A nanobody against a helical face of DivIVA

The nanobody in this study covers a helical surface of the cell division protein DivIVA from Sinobaca, where aromatic and aliphatic side chains lie among charged and polar ones. All structures and outcomes described here come from computation, and none from experiment.

The target sequence, possibly a single domain, is: MFSYYFTLEEANKTLEGLTEEMAGLQELQLEYRELLASRLRFKQESFISAAAKEEELFVLEAGIDFLEFQSRMLIKQLEKQSIFVKSIDQGLVDFPARMDGAPVLLCWKQGETEIAHYHGVFETYRKRKKVNYIDD

The starting nanobody is: QVQLQESGGGLVQPGGSLRLSCAASGSISSNLIVGWYRQAPGKQRELVAAIDDDGIPEYADSVKGRFTISRDNAKNTVYLQMNSLKPEDTAVYYCTAYSRRSGVLYWGQGTQVTVSS

The two are predicted to dock like this:
Amino acid sequence: MFSYYFTLEEANKTLEGLTEEMAGLQELQLEYRELLASRLRFKQESFISAAAKEEELFVLEAGIDFLEFQSRMLIKQLEKQSIFVKSIDQGLVDFPARMDGAPVLLCWKQGETEIAHYHGVFETYRKRKKVNYIDD
Amino acid sequence: QVQLQESGGGLVQPGGSLRLSCAASGSISSNLIVGWYRQAPGKQRELVAAIDDDGIPEYADSVKGRFTISRDNAKNTVYLQMNSLKPEDTAVYYCTAYSRRSGVLYWGQGTQVTVSS
Repeated sequence: MFSYYFTLEEANKTLEGLTEEMAGLQELQLEYRELLASRLRFKQESFISAAAKEEELFVLEAGIDFLEFQSRMLIKQLEKQSIFVKSIDQGLVDFPARMDGAPVLLCWKQGETEIAHYHGVFETYRKRKKVNYIDD
Repeated sequence: QVQLQESGGGLVQPGGSLRLSCAASGSISSNLIVGWYRQAPGKQRELVAAIDDDGIPEYADSVKGRFTISRDNAKNTVYLQMNSLKPEDTAVYYCTAYSRRSGVLYWGQGTQVTVSS
């Protein structure tokens, strides 16, 4: 099912670095949205010469392309460590773990000082339950 | 400040190969994502391939399996190996670099690739 399963202690040890990585993803998302807004506003300008407009649009579109690329690579890097970003906006992250031998997902929301919840593999964070025990 | 110089373009028959090079003044081995755009006459520029500072590549669907992007940090150079070239690959190819720290985009003057019998 997953290539790696965390103990609760292992997952909690990642949170300091993960908090920084999530903040970086959120910063990229804000920059991406600002470039999209700038591109939209610039396309609505109807009086700039065709040559000047093409160059400015290229700069904006390339920035958008590269910010998308950066976001995908950061998420893939986390996925290689079996850390799954579920929502950048809400700061939601899942960690595969086992409870009595069965796979579950430990669930962290940005701002929480420790991982205290889990949900089933096919459930979302809205159905998360307090964790009392995770297999070592 | 980064300056980019493309080379390796030319005329080639369909099915042929070309290797484009992008030499940078200044370091491209850290904090820069490098990509290749192309622009055919009358069309918009499109991103063909990109490579991050760890060497992980991505490709447009139209070139997957035919093109390979790579970087040689010791030579401050990025390459685009283009195999199995088709007439629709005919375009000016631009090397671009994006700084993650500054948000600044750099690009070169382009190199022409023409695929024709």

Residues are numbered sequentially along each chain, without an antibody numbering scheme. In each trial a script mutates the incumbent, meaning the best binder so far, and the result is compared with it.

Trial 1 makes I51V/L105Y, and the predicted effect is strongly negative. In the incumbent, CDR2 residue Ile51 only grazes target Phe69, while Leu105 in CDR3 nestles against target Phe58, Val59, Ala62 and Phe66. The mutant cannot be placed reliably on the target. A bulky tyrosine may crowd that hydrophobic patch, though the two mutations are not separated here.

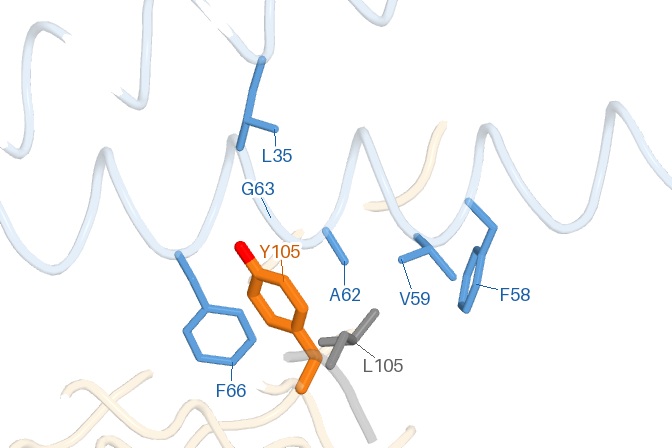
L105Y beside target Phe58, Val59, Ala62 and Phe66, with the old side chain gray, the new one orange and target residues blue. Each close-up shows one of several predicted models, with close polar atoms joined by dashes; the discussion ignores those that don't recur across predictions.

Trial 2, G35S/I56L/L105V, is predicted to destabilize the complex. Ser35 in CDR1 touches target Phe66 more fully than glycine does, but the binder's framework Tyr37 loses that ring. The shorter Val105 gives up target Phe58 and Phe66, and Leu56 in CDR2 only brushes target Met73, where isoleucine sits firmly. Thinner hydrophobic packing may explain the decline, but no single mutation can be blamed.

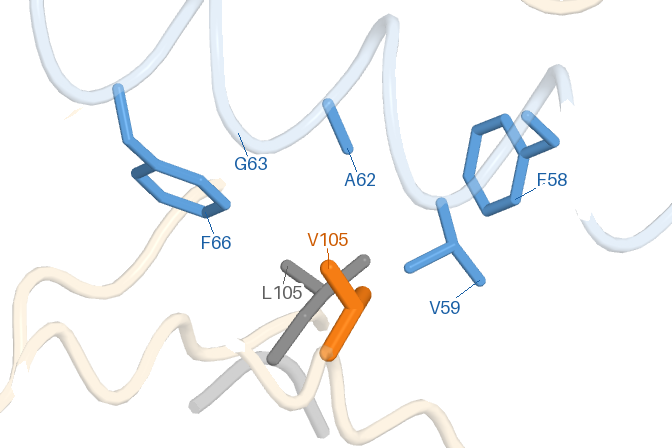
L105V near target Phe58, Val59, Ala62 and Phe66.

With D52Q/E58R/T96S in trial 3, predicted affinity falls sharply, and no dependable binding mode emerges. In the incumbent, Asp52 in CDR2 rests on target Phe69 and Thr96 in CDR3 on target Phe66. Glu58, also in CDR2, forms salt bridges with target Arg72 and Lys76. An arginine there would face two like charges, so repulsion is a plausible cause, although the other mutations may contribute.

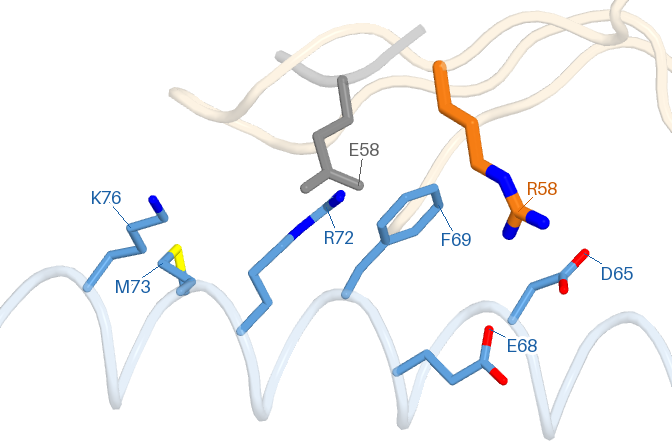
E58R near target Phe69, Arg72, Met73 and Lys76.

Trial 4 introduces Y98N alone and is predicted to be highly deleterious. The CDR3 tyrosine lies against target Gly63, Phe66 and Leu67, whereas the asparagine variant has no trustworthy placement. Glycine leaves an opening on a helix that a broad ring can cover, and a small polar amide probably cannot do the same job.

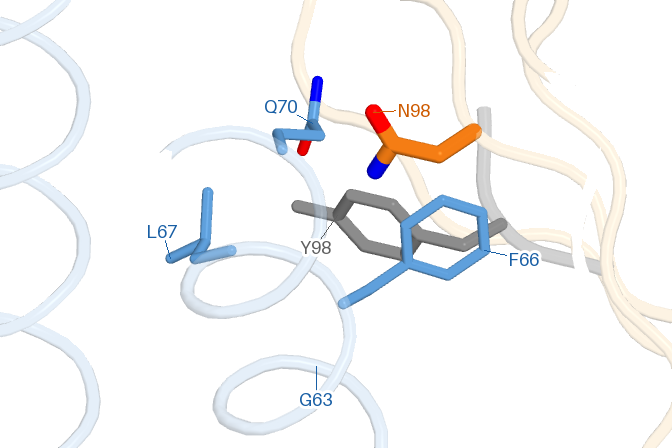
Y98N with target Gly63, Phe66, Leu67 and Gln70.

Trial 5, E58D, is predicted to be neutral. Aspartate is one methylene shorter, yet it keeps the salt bridges to target Arg72 and Lys76 and the contacts with Phe69 and Met73. Either acid appears to fit, and the incumbent stays.

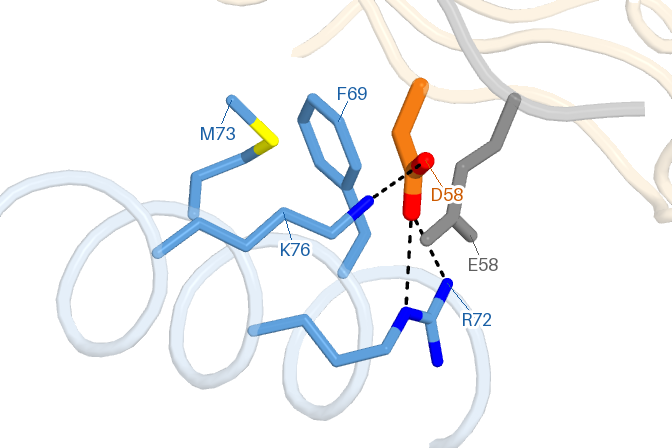
E58D among target Phe69, Arg72, Met73 and Lys76.

For A50S/E58V in trial 6, predicted affinity is essentially unchanged. Val58 still touches target Phe69 and Met73 but cannot form salt bridges. In CDR2, Ser50 meets target Phe66 where alanine meets Phe69. The binder's Ile33 and Asp52 also leave Phe69, while its framework Leu47 gains that ring and target Asp65. The salt bridges thus seem dispensable here, perhaps because new packing compensates.

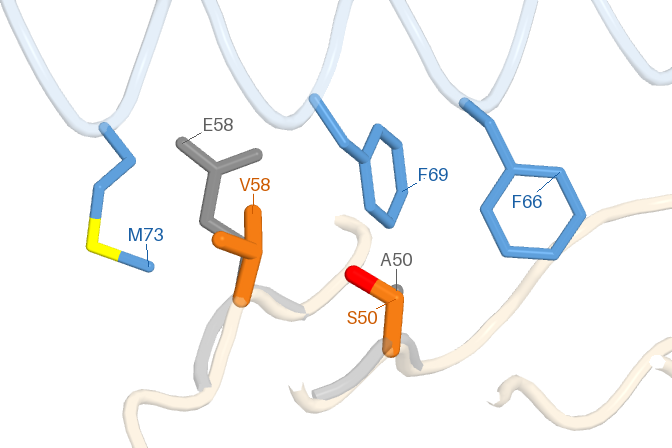
A50S/E58V near target Phe66, Phe69 and Met73, with the old binder laid onto the new pose.

Trial 7 combines I51V/D52N, and the predicted effect is positive. Val51 remains marginal to the interface. Asn52 keeps aspartate's contact with target Phe69 and adds a hydrogen bond to target Gln70, while the binder's Ile56 now reaches target Gln77. An amide can both donate and accept hydrogen bonds, which makes Asn52 the likelier contributor, though it is not tested alone. Both mutations enter the incumbent.

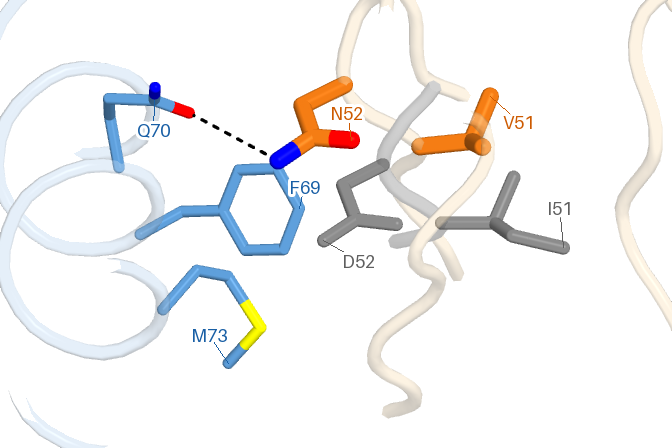
I51V/D52N beside target Phe69, Gln70 and Met73.

I33L/A50G/Y98T, in trial 8, is predicted to destabilize the complex severely, leaving no credible docked arrangement. In the incumbent, all three positions touch target Phe66, with CDR1 residue Ile33 also reaching Phe69 and Gln70. Removing the Tyr98 ring could be enough, given trial 4, but reshaping residue 33 and dropping the Ala50 methyl may add to the damage.

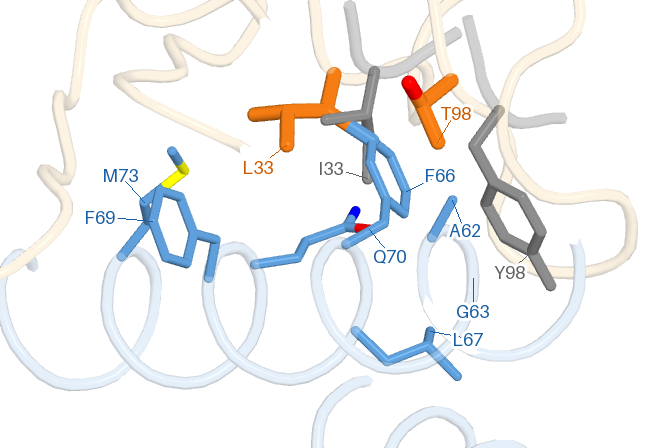
I33L and Y98T around target Gly63, Phe66, Phe69 and Gln70.

Trial 9 tries I33P/V34I/E58D, with no appreciable predicted effect. Pro33 holds target Phe66 but lets go of Phe69 and Gln70, and its CDR1 neighbor Ile34 stays peripheral. Asp58 preserves both salt bridges and lies closer against target Arg72. The binder's Tyr37 and Ala50 lose Phe66, so the contacts do not readily explain the tie. The incumbent is kept.

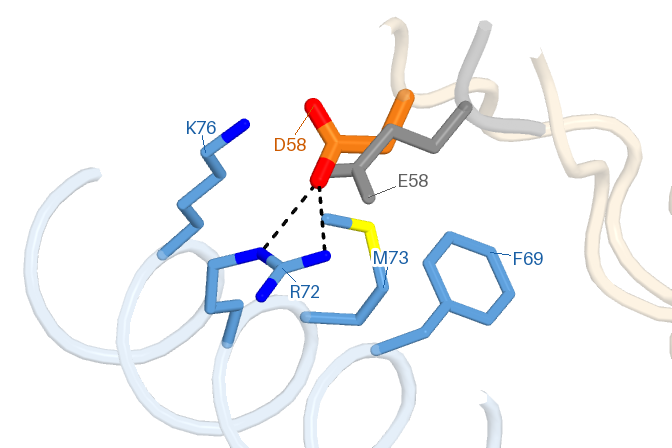
E58D facing target Phe69, Arg72, Met73 and Lys76.

Trial 10 applies E58D alone to the current incumbent and is again predicted to be neutral. Aspartate retains target Phe69, Met73 and the Arg72 salt bridge, but loses the bridge to Lys76. That particular ion pair seems to matter little, perhaps because water competes well for charges at a surface.

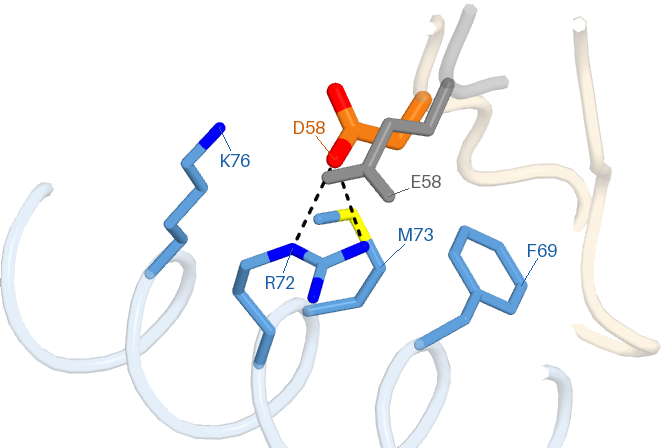
E58D with target Arg72 and Lys76, alongside Phe69 and Met73.

In trial 11, I56L is predicted to be beneficial. Both isomers contact target Met73 and Gln77, so the partners alone do not explain the gain. Leucine branches farther from the backbone and may fit this surface more comfortably. Its benefit here also shows why a combination like trial 2 cannot condemn each of its parts. Leu56 is carried forward.

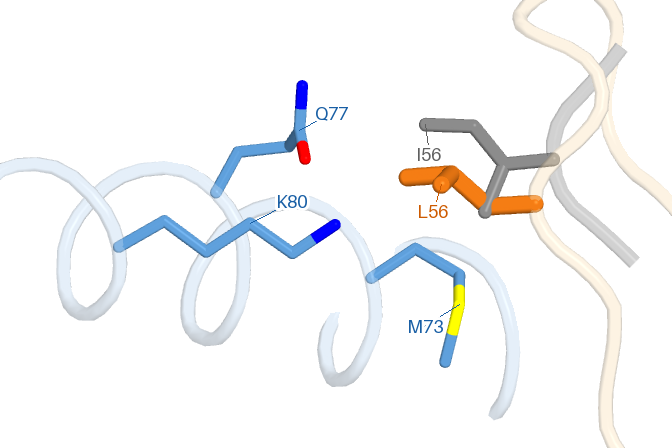
I56L next to target Met73, Gln77 and Lys80.

Trial 12 makes I33M/P57T/E58D, and predicted affinity rises. The flexible Met33 keeps target Phe66 and Gln70 and exchanges Phe69 for Met73. In CDR2, Pro57 hardly meets the target, whereas Thr57 makes a backbone hydrogen bond to target Lys76, possibly because replacing proline frees the main chain. Asp58 bridges to both target Arg72 and Lys76, where Glu58 in this incumbent pairs only with Arg72. Since E58D alone is neutral, the other mutations or the combination probably account for the gain. All three join the incumbent.

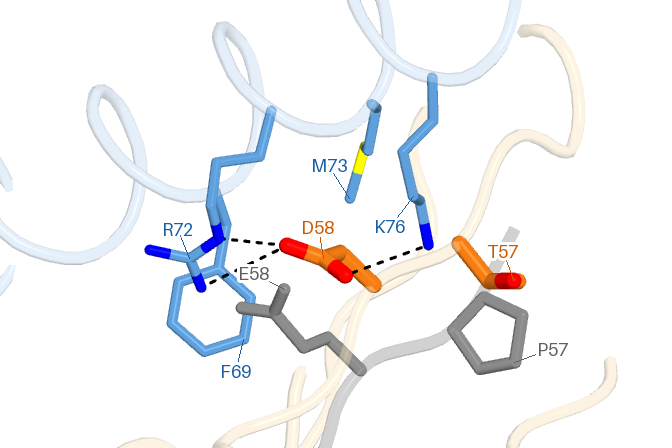
P57T and E58D near target Phe69, Arg72, Met73 and Lys76.

G103N/L105V, in trial 13, leaves predicted affinity about level. Asn103 in CDR3 only skims target Leu35 and Val59. Val105 keeps leucine's current partners, target Phe58, Val59 and Ala62, although the binder's Tyr37 loses Phe58 and Ala62. A smaller aliphatic side chain seems adequate, but neither mutation is adopted.

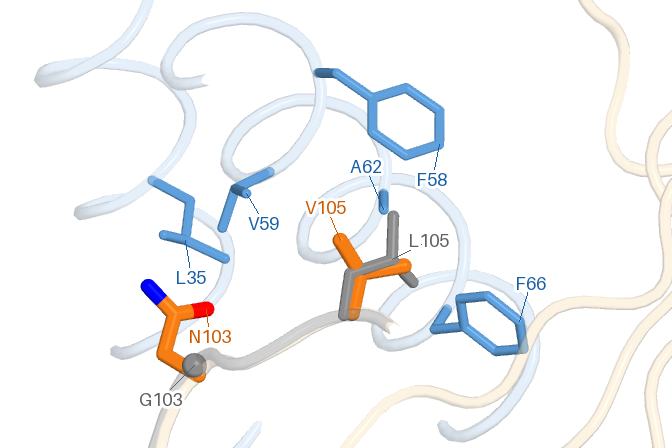
G103N/L105V near target Leu35, Phe58, Val59 and Ala62.

The predicted effect of L56V in trial 14 is negative. Valine still contacts target Met73 and Gln77, and the binder even gains contacts elsewhere, so this tally does not explain the loss. Valine is shorter than leucine and, like isoleucine, branches next to the backbone, which suggests that reach and shape matter here. Leu56 stays.

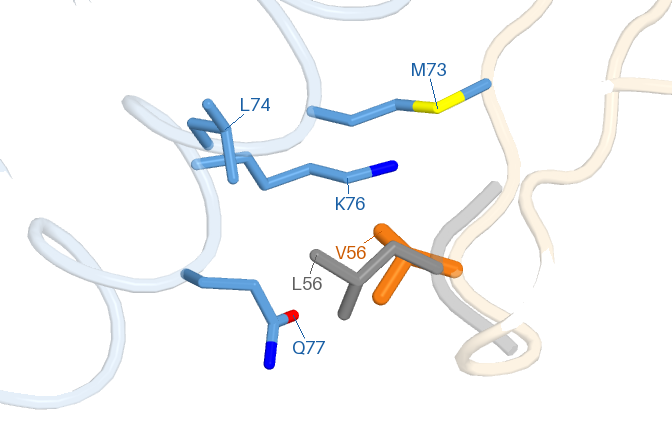
L56V beside target Met73, Leu74, Lys76 and Gln77.

Trial 15, S102G/G103N, is predicted neither to stabilize nor to destabilize the complex. CDR3 position 102 has no lasting target contact as serine or glycine, and Asn103 again just brushes target Leu35 and Val59. This stretch of the loop seems to contribute little, and the incumbent stands.

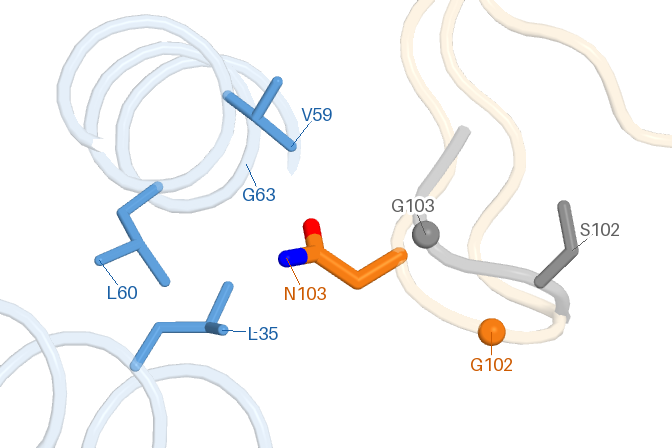
S102G/G103N near target Leu35, Val59, Leu60 and Gly63.

Trial 16 isolates L105V, and the predicted effect is negligible. As in trial 13, valine covers target Phe58, Val59 and Ala62, while the binder's Tyr37 loses Phe58 and Ala62. Leu105 is retained. This tolerance, with the gain from I56L, casts suspicion on G35S in trial 2, although the background there differs.

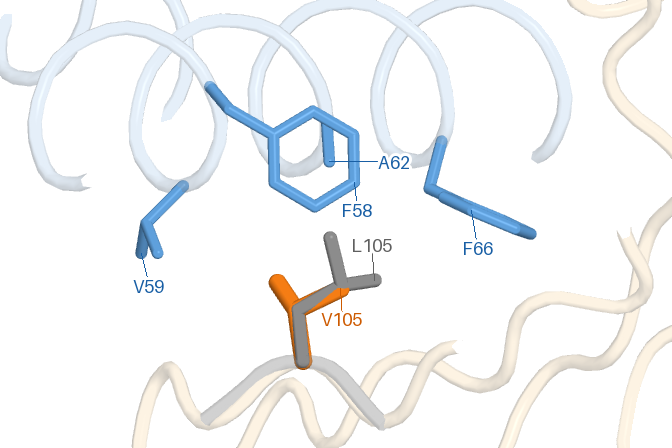
L105V against target Phe58, Val59, Ala62 and Phe66.

The best design overall comes from trial 12 and carries I33M/I51V/D52N/I56L/P57T/E58D. It is predicted to bind far better than the start, with a confidently modelled interface.

Its sequence is: QVQLQESGGGLVQPGGSLRLSCAASGSISSNLMVGWYRQAPGKQRELVAAVNDDGLTDYADSVKGRFTISRDNAKNTVYLQMNSLKPEDTAVYYCTAYSRRSGVLYWGQGTQVTVSS

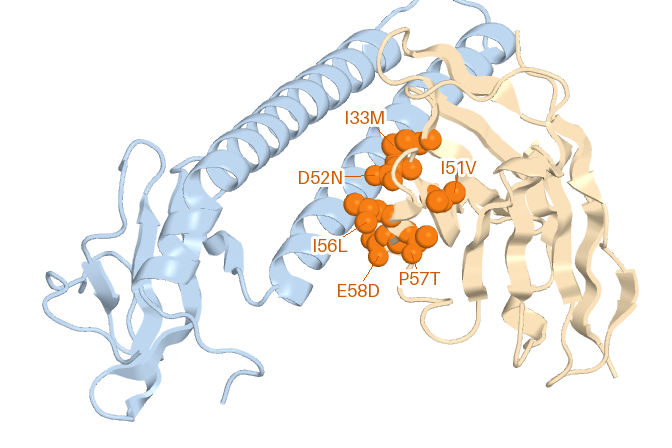
The final complex, with the target pale blue, the binder pale orange and side chains that differ from the start as orange spheres.

The predictions favor a binder that covers the target's hydrophobic strip from Phe58 through Phe66 and Phe69 to Met73. On the binder, that means keeping Tyr98 over target Gly63 and Phe66, and leucine or valine at 105 against target Phe58, Val59 and Ala62. Framework residues Tyr37, Arg45, Leu47 and Trp107 extend the cover, and Arg100 pairs with target Glu31, though no trial mutates them.

Farther along the helix, the predictions favor Leu56 against target Met73 and Gln77. In combination, they also favor Met33, Asn52 bonding to target Gln70, and Thr57 with its backbone bonding to target Lys76. Either acid suits binder position 58 opposite target Arg72 and Lys76, but is not essential. The clearest changes to avoid are a small polar residue at 98 and valine at 56. Arginine at 58 and tyrosine at 105 are also suspect, though each appears only alongside other mutations.